Biochemist: The target is the rod shape-determining protein MreB from Comamonadaceae: MLKLLAFVSPTFYLRLSPERLTIRNVRTGAFISEVPEIAILRGAKKPQILGVGAEASLHRATPSVEVINPFSHPRTMVGDFIAGEQVVKAFIRKLTGSGWLATTPRVVFHPLGDPAGGFTQVEIRAFREMVLGAGASDVLMWQGPELTDEQVSSNKLPATGRLLD

Our starting nanobody, numbered sequentially along the chain, is: EVQLLESGGGEVQPGGSLRLSCAASGFTLSNYGMSWYRQAPGKQREWVSTILVDGEILYAESVKGRFTISRDNAKNTLYLQMSSLRAEDTAVYYCATVFSQDVDSNGPPNGYWGQGTLVTVKP

This is the structural model for those sequences.
């Protein structure tokens, strides 16, 4: 492998709704699509995450565990910022796998939906900060039709949608 | 290379015992919370037991008192001692990492799974 190729950050396309988070590596086609839930053990010395995504639901009957969806609030998509950041971080980790030197991905983030009056500037700021805090090196926020891998990788986005920031 | 490899499954009569092993390579197993899950044919996967980094242990109600989770740090291996086995314990058993707050980027991600080992309790 050439030394320059070892420093190229992957590009991920994240689509988020209350029901589903999809993360896709647009260069490889690898993807994960799961419910954006998190299982948190309370009552230990410090809170511990037992599962994120589809695995979280396996813990609904686990003692002292709370399963939450930080994106399910009816009035704002990021209803629990800290838990939401942990969900996105875990999805990024699931897709990057193990054994790699840590490289931070560039992310195109696509919150699904078209709320009346649009996303507020507070929500747009929360999306940006959440995705950056989850481990993205850079984030580009998109609202519109689903993007192709080429559109994501090239940043040549169609006029049928818009950048949120 | 990171790997989790389950073994020790097999056929057993009702009331019998088995010990499952989950050998970890490429990372230090004791730095992670570890869980056992199982999946019976045609059923959804379900949680069985967890041992946390600090040694706290949790069991599903259906196995409490019959199954014991443990680990041997010197062998880098997780165990599930199963006793008083019942037909409903028939399943493929998987070990998986839970969550590590360790910043070691050489270890597995949260939710890294083994390949599974089959346990069959004969009617």
């Amino acid at each position: 492998m050439l030394k320059l190729l070892a420093f190229v950050s992957p590009t991920f396309y994240l689509r988020l709704s209350p029901e589903r988070l999809t993360i896709r590596n647009v260069r490889t086609g690898a993807f994960i699509s799961e419910v954006p839930e998190i299982a948190i053990l309370r009552g230990a010395k410090k809170p511990q995450i037992l599962g994120v995504g589809a695995e979280a639901s396996l813990h609904r009957a686990t003692p002292s565990v709370e399963v939450i969806n930080p994106f399910s609030h009816p009035r704002t998509m990021v209803g629990d910022f800290i838990a939401g950041e942990q969900v996105v971080k875990a999805f990024i980790r699931k897709l990057t796998g193990s054994g790699w030197l840590a490289t931070t991905p560039r992310v195109v983030f696509h919150p699904l939906g078209d709320p009346a009056g649009g996303f507020t500037q507070v929500e747009i700021r929360a999306f940006r900060e959440m995705v950056l805090g989850a481990g993205a090196s850079d984030v580009l926020m998109w609202q519109g039709p689903e993007l192709t891998d080429e559109q994501v990788s090239s940043n040549k986005l169609p006029a049928t949608g818009r950048l949120l920031d | 290379e990171v790997q989790l490899l389950e073994s020790g499954g097999g056929e057993v009569q009702p009331g019998g015992s088995l010990r499952l092993s989950c050998a970890a390579s490429g990372f230090t197993l004791s730095n992670y919370g570890m869980s056992w899950y199982r999946q019976a044919p045609g059923k959804q996967r379900e949680w069985v037991s967890t041992i946390l980094v600090d040694g706290e242990i949790l069991y599903a109600e259906s196995v409490k008192g019959r199954f014991t989770i443990s680990r041997d740090n010197a062998k880098n291996t997780l165990y599930l001692q199963m006793s008083s086995l019942r037909a409903e314990d028939t399943a493929v058993y998987y070990c998986a990492t839970v969550f590590s707050q360790d910043v070691d980027s050489n270890g597995p991600p949260n939710g890294y799974w083994g390949q599974g080992t089959l346990v069959t309790v004969k009617p």

Structural biologist: Every structure I describe, and every gain, loss or tie, is a computational estimate rather than a measurement.

Biochemist: The first step makes P108->T and N110->D in the binder's CDR3. Is the prediction better, worse or a tie?

Structural biologist: Worse. Originally P108 grazes target R93 and S98, and N110 grazes target V52 and K94. The variant cannot be placed reliably, and neither mutation can be blamed alone. The start remains our baseline.

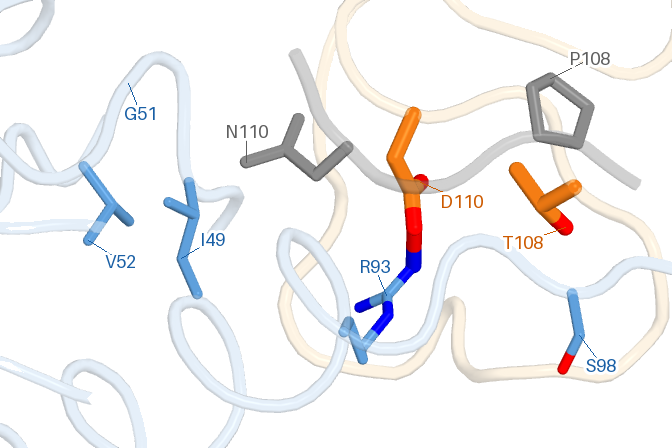
P108->T and N110->D near target V52, R93 and S98, with old side chains gray, new ones orange and target residues blue. Each close-up shows one of several predicted models, with close polar atoms joined by dashes; the description keeps to bonds found in a majority of the models.

Biochemist: Should Q101->V, in CDR3, be considered a downgrade?

Structural biologist: No, it is predicted to be a lateral move. Glutamine brushes target K46 and P47, whereas valine rests against target Q86 and K89. The new packing brings no clear advantage, so the baseline stays.

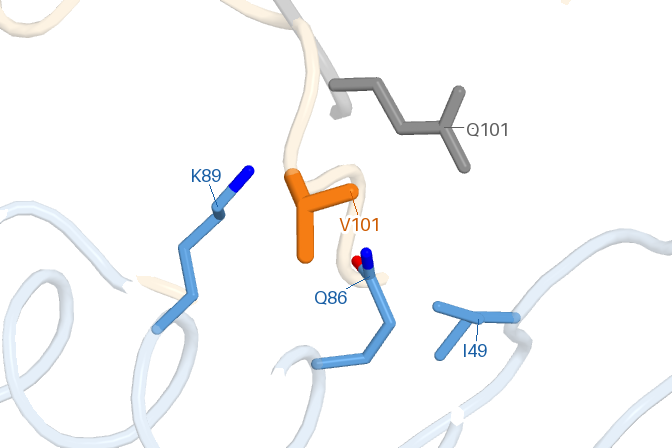
Q101->V near target I49, Q86 and K89, with the old binder laid onto the new pose.

Biochemist: Does L58->W, in CDR2, make a poorer binder?

Structural biologist: Yes, a poorer one is predicted. Binder L58 lies against L41 on a target strand, and tryptophan leaves the pose uncertain. Its large ring may not fit there.

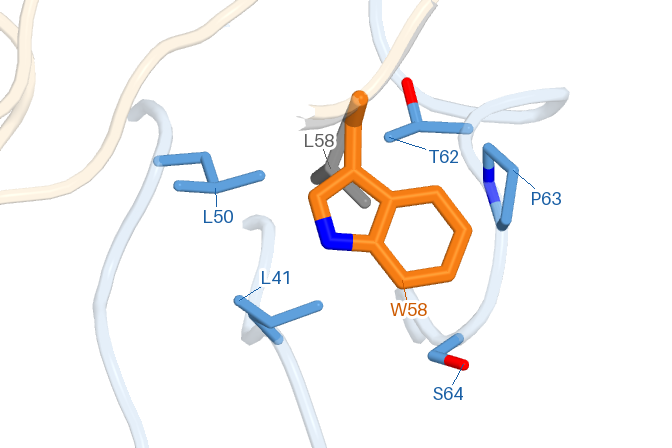
Binder L58->W laid onto the earlier pose, near target L41, T62 and P63.

Biochemist: How would you tag binder L58->F: better, worse or tie?

Structural biologist: Worse, by prediction, with no dependable pose. Phenylalanine is also hydrophobic, so I infer that the contact with target L41 depends on shape too.

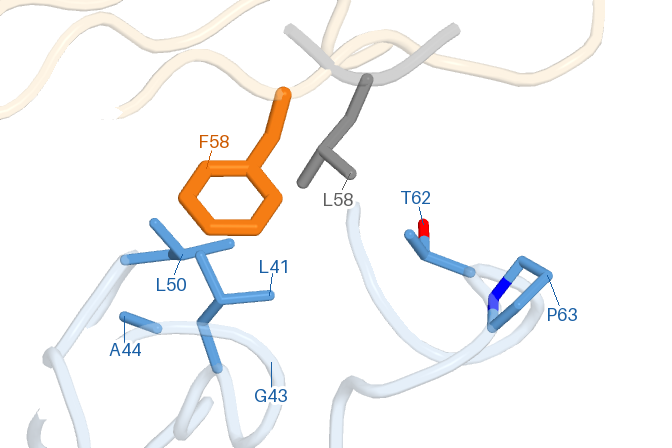
Binder L58->F near target L41, L50 and T62.

Biochemist: Would P109->H, in CDR3, count as a downgrade?

Structural biologist: Yes, a computed downgrade. Proline sits against G97 in a target loop, while the histidine variant has no settled placement. Proline's compact ring and restricted backbone may suit that close approach.

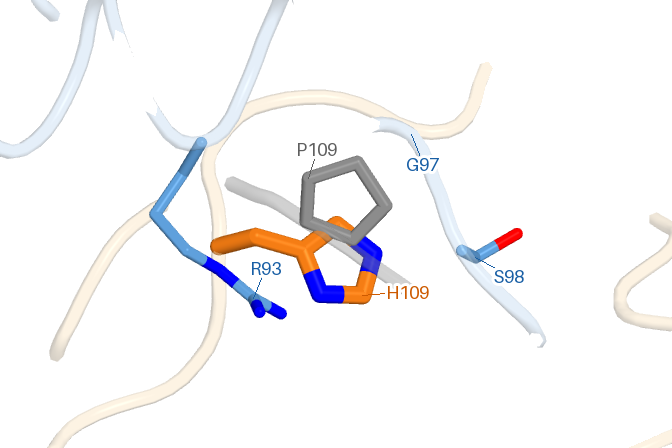
P109->H laid onto the earlier pose, near target R93, G97 and S98.

Biochemist: Is the CDR2 variant L52->E a poorer binder than the baseline?

Structural biologist: Yes, it is expected to be far poorer. Leucine lightly touches target L41, Q48 and L50. Glutamate gives no trustworthy pose, perhaps because a charge is costly beside this largely nonpolar patch.

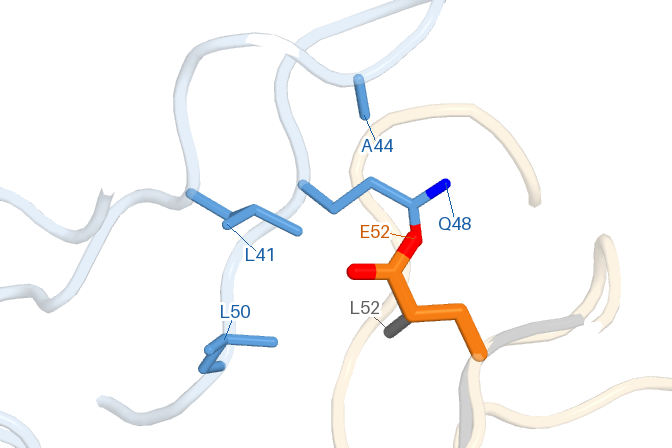
L52->E laid onto the earlier pose, near target L41, Q48 and L50.

Biochemist: Better, worse or tie for V98->Y in CDR3?

Structural biologist: Predicted worse. Valine nestles against target L50, and with tyrosine the binding arrangement is unclear. The larger side chain may crowd that strand.

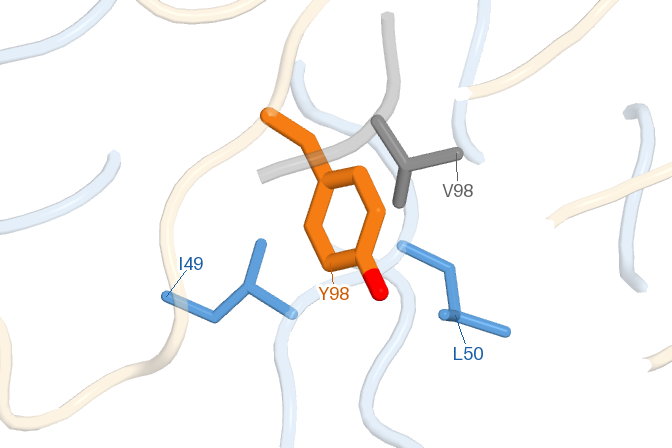
V98->Y beside target I49 and L50.

Biochemist: Is N110->P, in CDR3, a downgrade?

Structural biologist: No, a predicted upgrade, and it becomes the baseline. Asparagine only skims target V52 and K94, but proline packs against A90, R93 and K94 on a target helix. Binder Y37 also gains packing with target H59. Proline plausibly stiffens the loop while offering a nonpolar surface to alanine and the carbon stems of arginine and lysine.

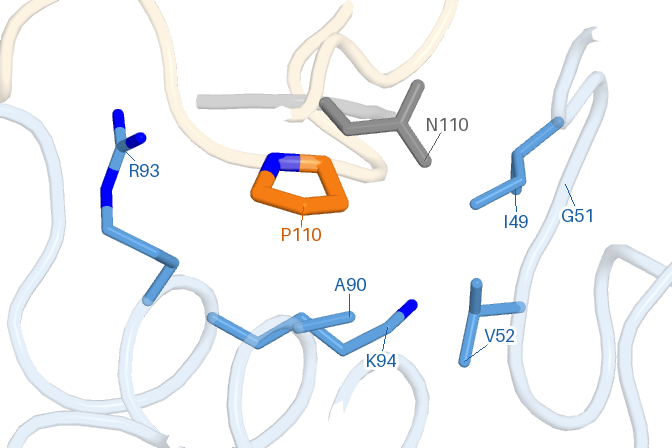
N110->P near target V52, A90, R93 and K94.

Biochemist: Do L58->R in CDR2 and D102->M in CDR3 together make a poorer binder?

Structural biologist: Yes, far poorer as modelled, with no reliable placement. They remove both the leucine that meets target L41 and the aspartate that forms a salt bridge with target K46. Either loss could matter.

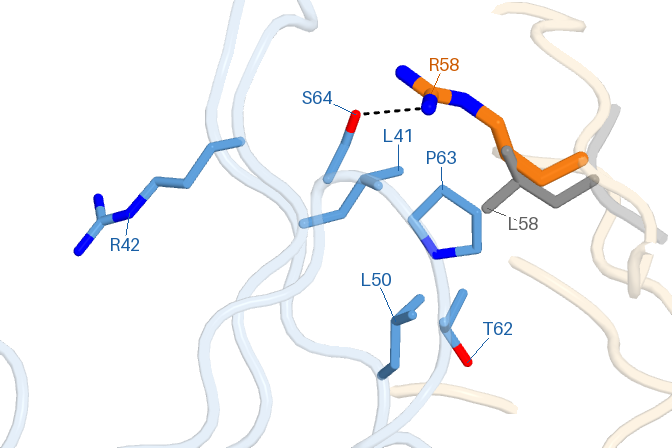
Binder L58->R near target L41, R42 and T62.

Biochemist: Which tag fits binder P109->E: better, worse or tie?

Structural biologist: Worse, by a large computed margin. In this baseline, proline contacts target G97 and S98. Glutamate, like histidine, leaves the pose unresolved, again suggesting that proline's shape matters.

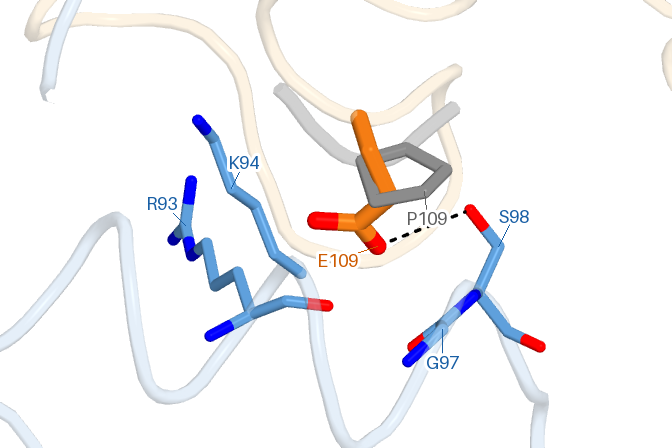
P109->E near target R93, G97 and S98.

Biochemist: Should we regard binder L58->V as a downgrade?

Structural biologist: Yes, a large one in the prediction. Valine gives up the packing with target L41 and merely grazes target T62, while binder W47 loses its packing against target P63. Valine is probably too short to stand in for leucine.

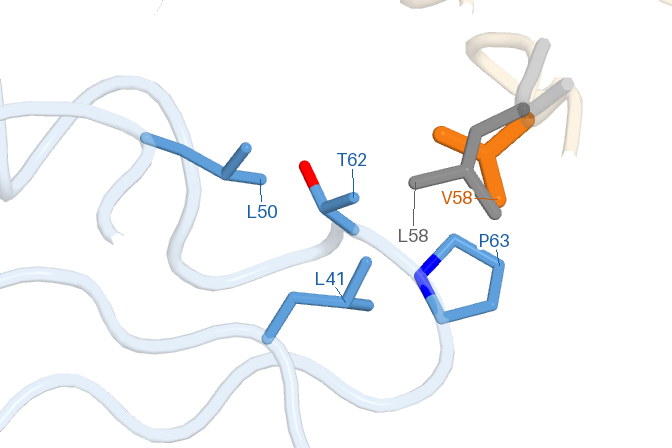
Binder L58->V near target L41, T62 and P63.

Biochemist: Is a binder carrying both L52->A and P109->E poorer?

Structural biologist: Yes, predicted binding is much poorer. Alanine keeps target Q48 but loses L41, and glutamate only brushes target R93, K94 and G97. The pose shifts: binder V98 gains packing with target Q48 and I49, but binder Y37 loses its packing with target L58 and its hydrogen bond to target H59, and binder W47 loses target P63. Since P109->E alone is already very damaging, the cost of alanine is unclear.

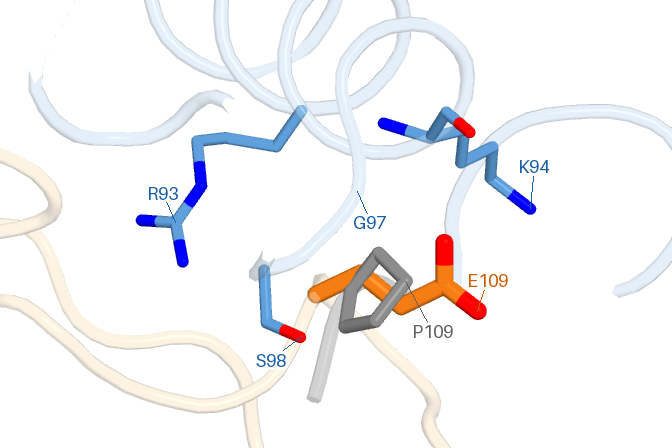
P109->E with target R93, K94, G97 and S98.

Biochemist: And Y59->V in CDR2: better, worse or tie?

Structural biologist: A computed tie, so tyrosine stays. It scarcely reaches target P63, and valine makes no consistent contact, so there seems little to lose.

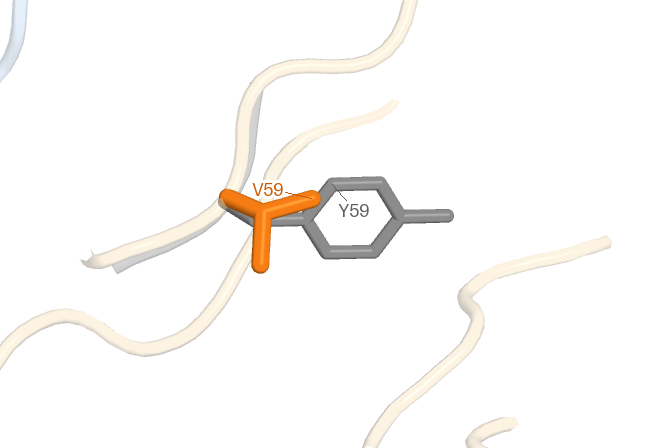
Y59->V, with no target residue close enough to draw.

Biochemist: Is the CDR3 pair Q101->F and P109->R a downgrade?

Structural biologist: Yes, a steep predicted downgrade. Baseline Q101 now lies against target I49 and Q86, and P109 against target G97 and S98, but the variant has no convincing pose. Losing proline is a plausible cause given the earlier steps, though this pair cannot separate the effects.

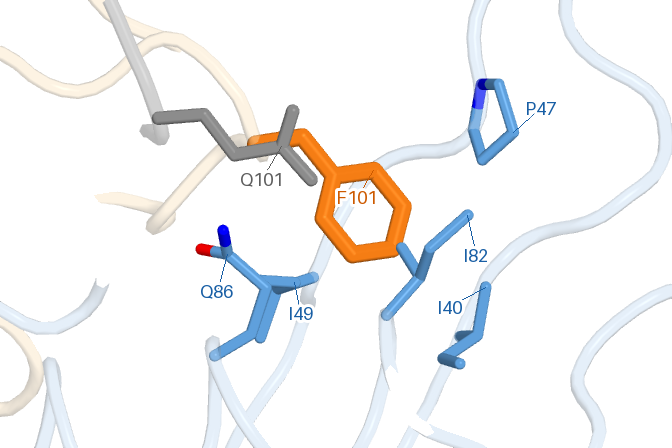
Q101->F near target P47, I49, I82 and Q86.

Biochemist: Does D54->E in CDR2, with Q101->V in CDR3, give a poorer binder?

Structural biologist: No, a better one is predicted, and both enter the baseline. Binder D54 has no steady contact, whereas the longer glutamate packs against target K45 and forms a salt bridge with it. Binder V101 trades glutamine's contacts for packing and a backbone-to-backbone hydrogen bond with target P47, plus a backbone hydrogen bond to target Q86.

Elsewhere, binder Q44 gains packing with target L58, and binder P109 with target R93. Binder D102 loses its salt bridge to target K46, and binder P108 its backbone hydrogen bond to target R93. Q101->V alone ties on the starting design, but that is a different background, so neither mutation gets sole credit.

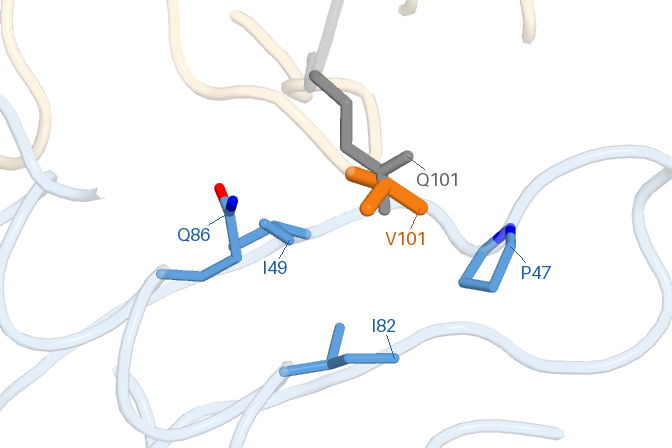
Q101->V near target P47, I49 and Q86, with the old binder laid onto the new pose.

Biochemist: Would you call D104->Y, in CDR3, better, worse or a tie?

Structural biologist: Far worse, as modelled. D104 makes a backbone hydrogen bond to target R93, which tyrosine hardly touches. Packing also disappears between binder Q44 and target L58, and between binder V103 and target K89. A small acidic residue may suit this basic stretch of helix better than a bulky ring.

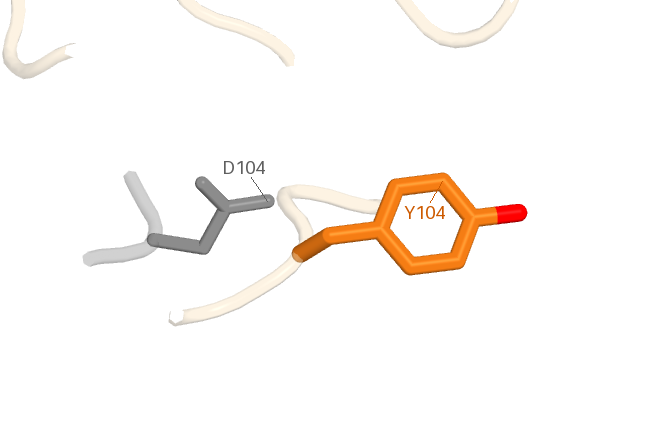
D104->Y, with the old binder laid onto the new pose and no target residue close enough to draw.

Biochemist: Does V103->G, in CDR3, amount to a downgrade?

Structural biologist: No, a computed upgrade, and it is kept. Valine rests on target K89 and makes a backbone hydrogen bond to target Q86. Glycine has no lasting contact, and binder D104 loses its hydrogen bond to target R93. These losses don't explain the gain, though glycine might let the loop bend with less strain.

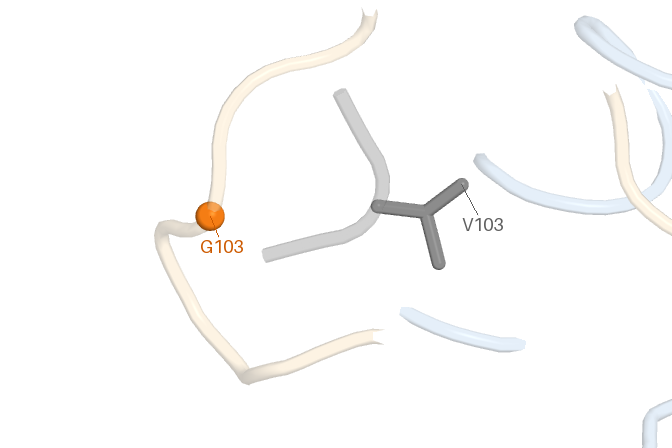
V103->G, with the old binder laid onto the new pose and no target residue near enough to show.

Biochemist: Which design ranks best overall?

Structural biologist: The one carrying D54->E, Q101->V, V103->G and N110->P. It is predicted to be far better than the start, with a confidently modelled interface: EVQLLESGGGEVQPGGSLRLSCAASGFTLSNYGMSWYRQAPGKQREWVSTILVEGEILYAESVKGRFTISRDNAKNTLYLQMSSLRAEDTAVYYCATVFSVDGDSNGPPPGYWGQGTLVTVKP

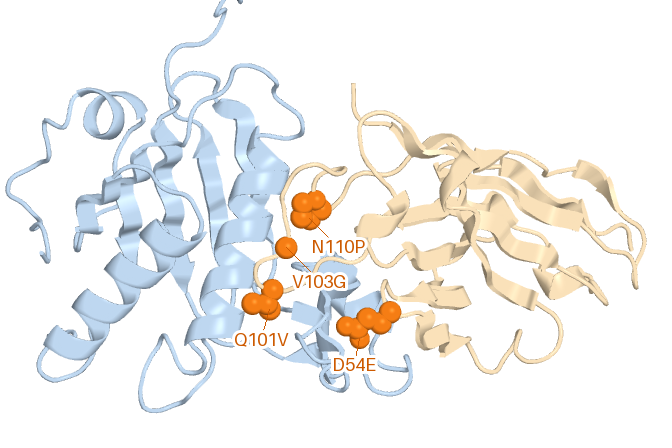
The final complex, with the target pale blue, the binder pale orange and side chains that differ from the start as orange spheres.

Biochemist: What does this target want from a binder?

Structural biologist: The predictions favor moderately sized aliphatic side chains facing the target's strands around L41, Q48 and L50: leucine at binder positions 52 and 58, and valine at 98. They also favor prolines at binder 109 and 110, against target A90, R93, K94 and G97.

In the best model, binder F99 and V101 pair their backbones with target I49 and P47, while binder S105 and G107 engage target R93. The framework contributes too: its Y37, Q44, W47 and W113 cover target E55, L58, H59, T62 and P63, although no step varies them. Glutamate at binder 54 and valine at 101 are favored as a pair, and glycine at 103 despite its lack of contact.

On the binder, the predictions argue against aromatics or valine at 58, glutamate at 52, tyrosine at 98 or 104, and replacing the proline at 109.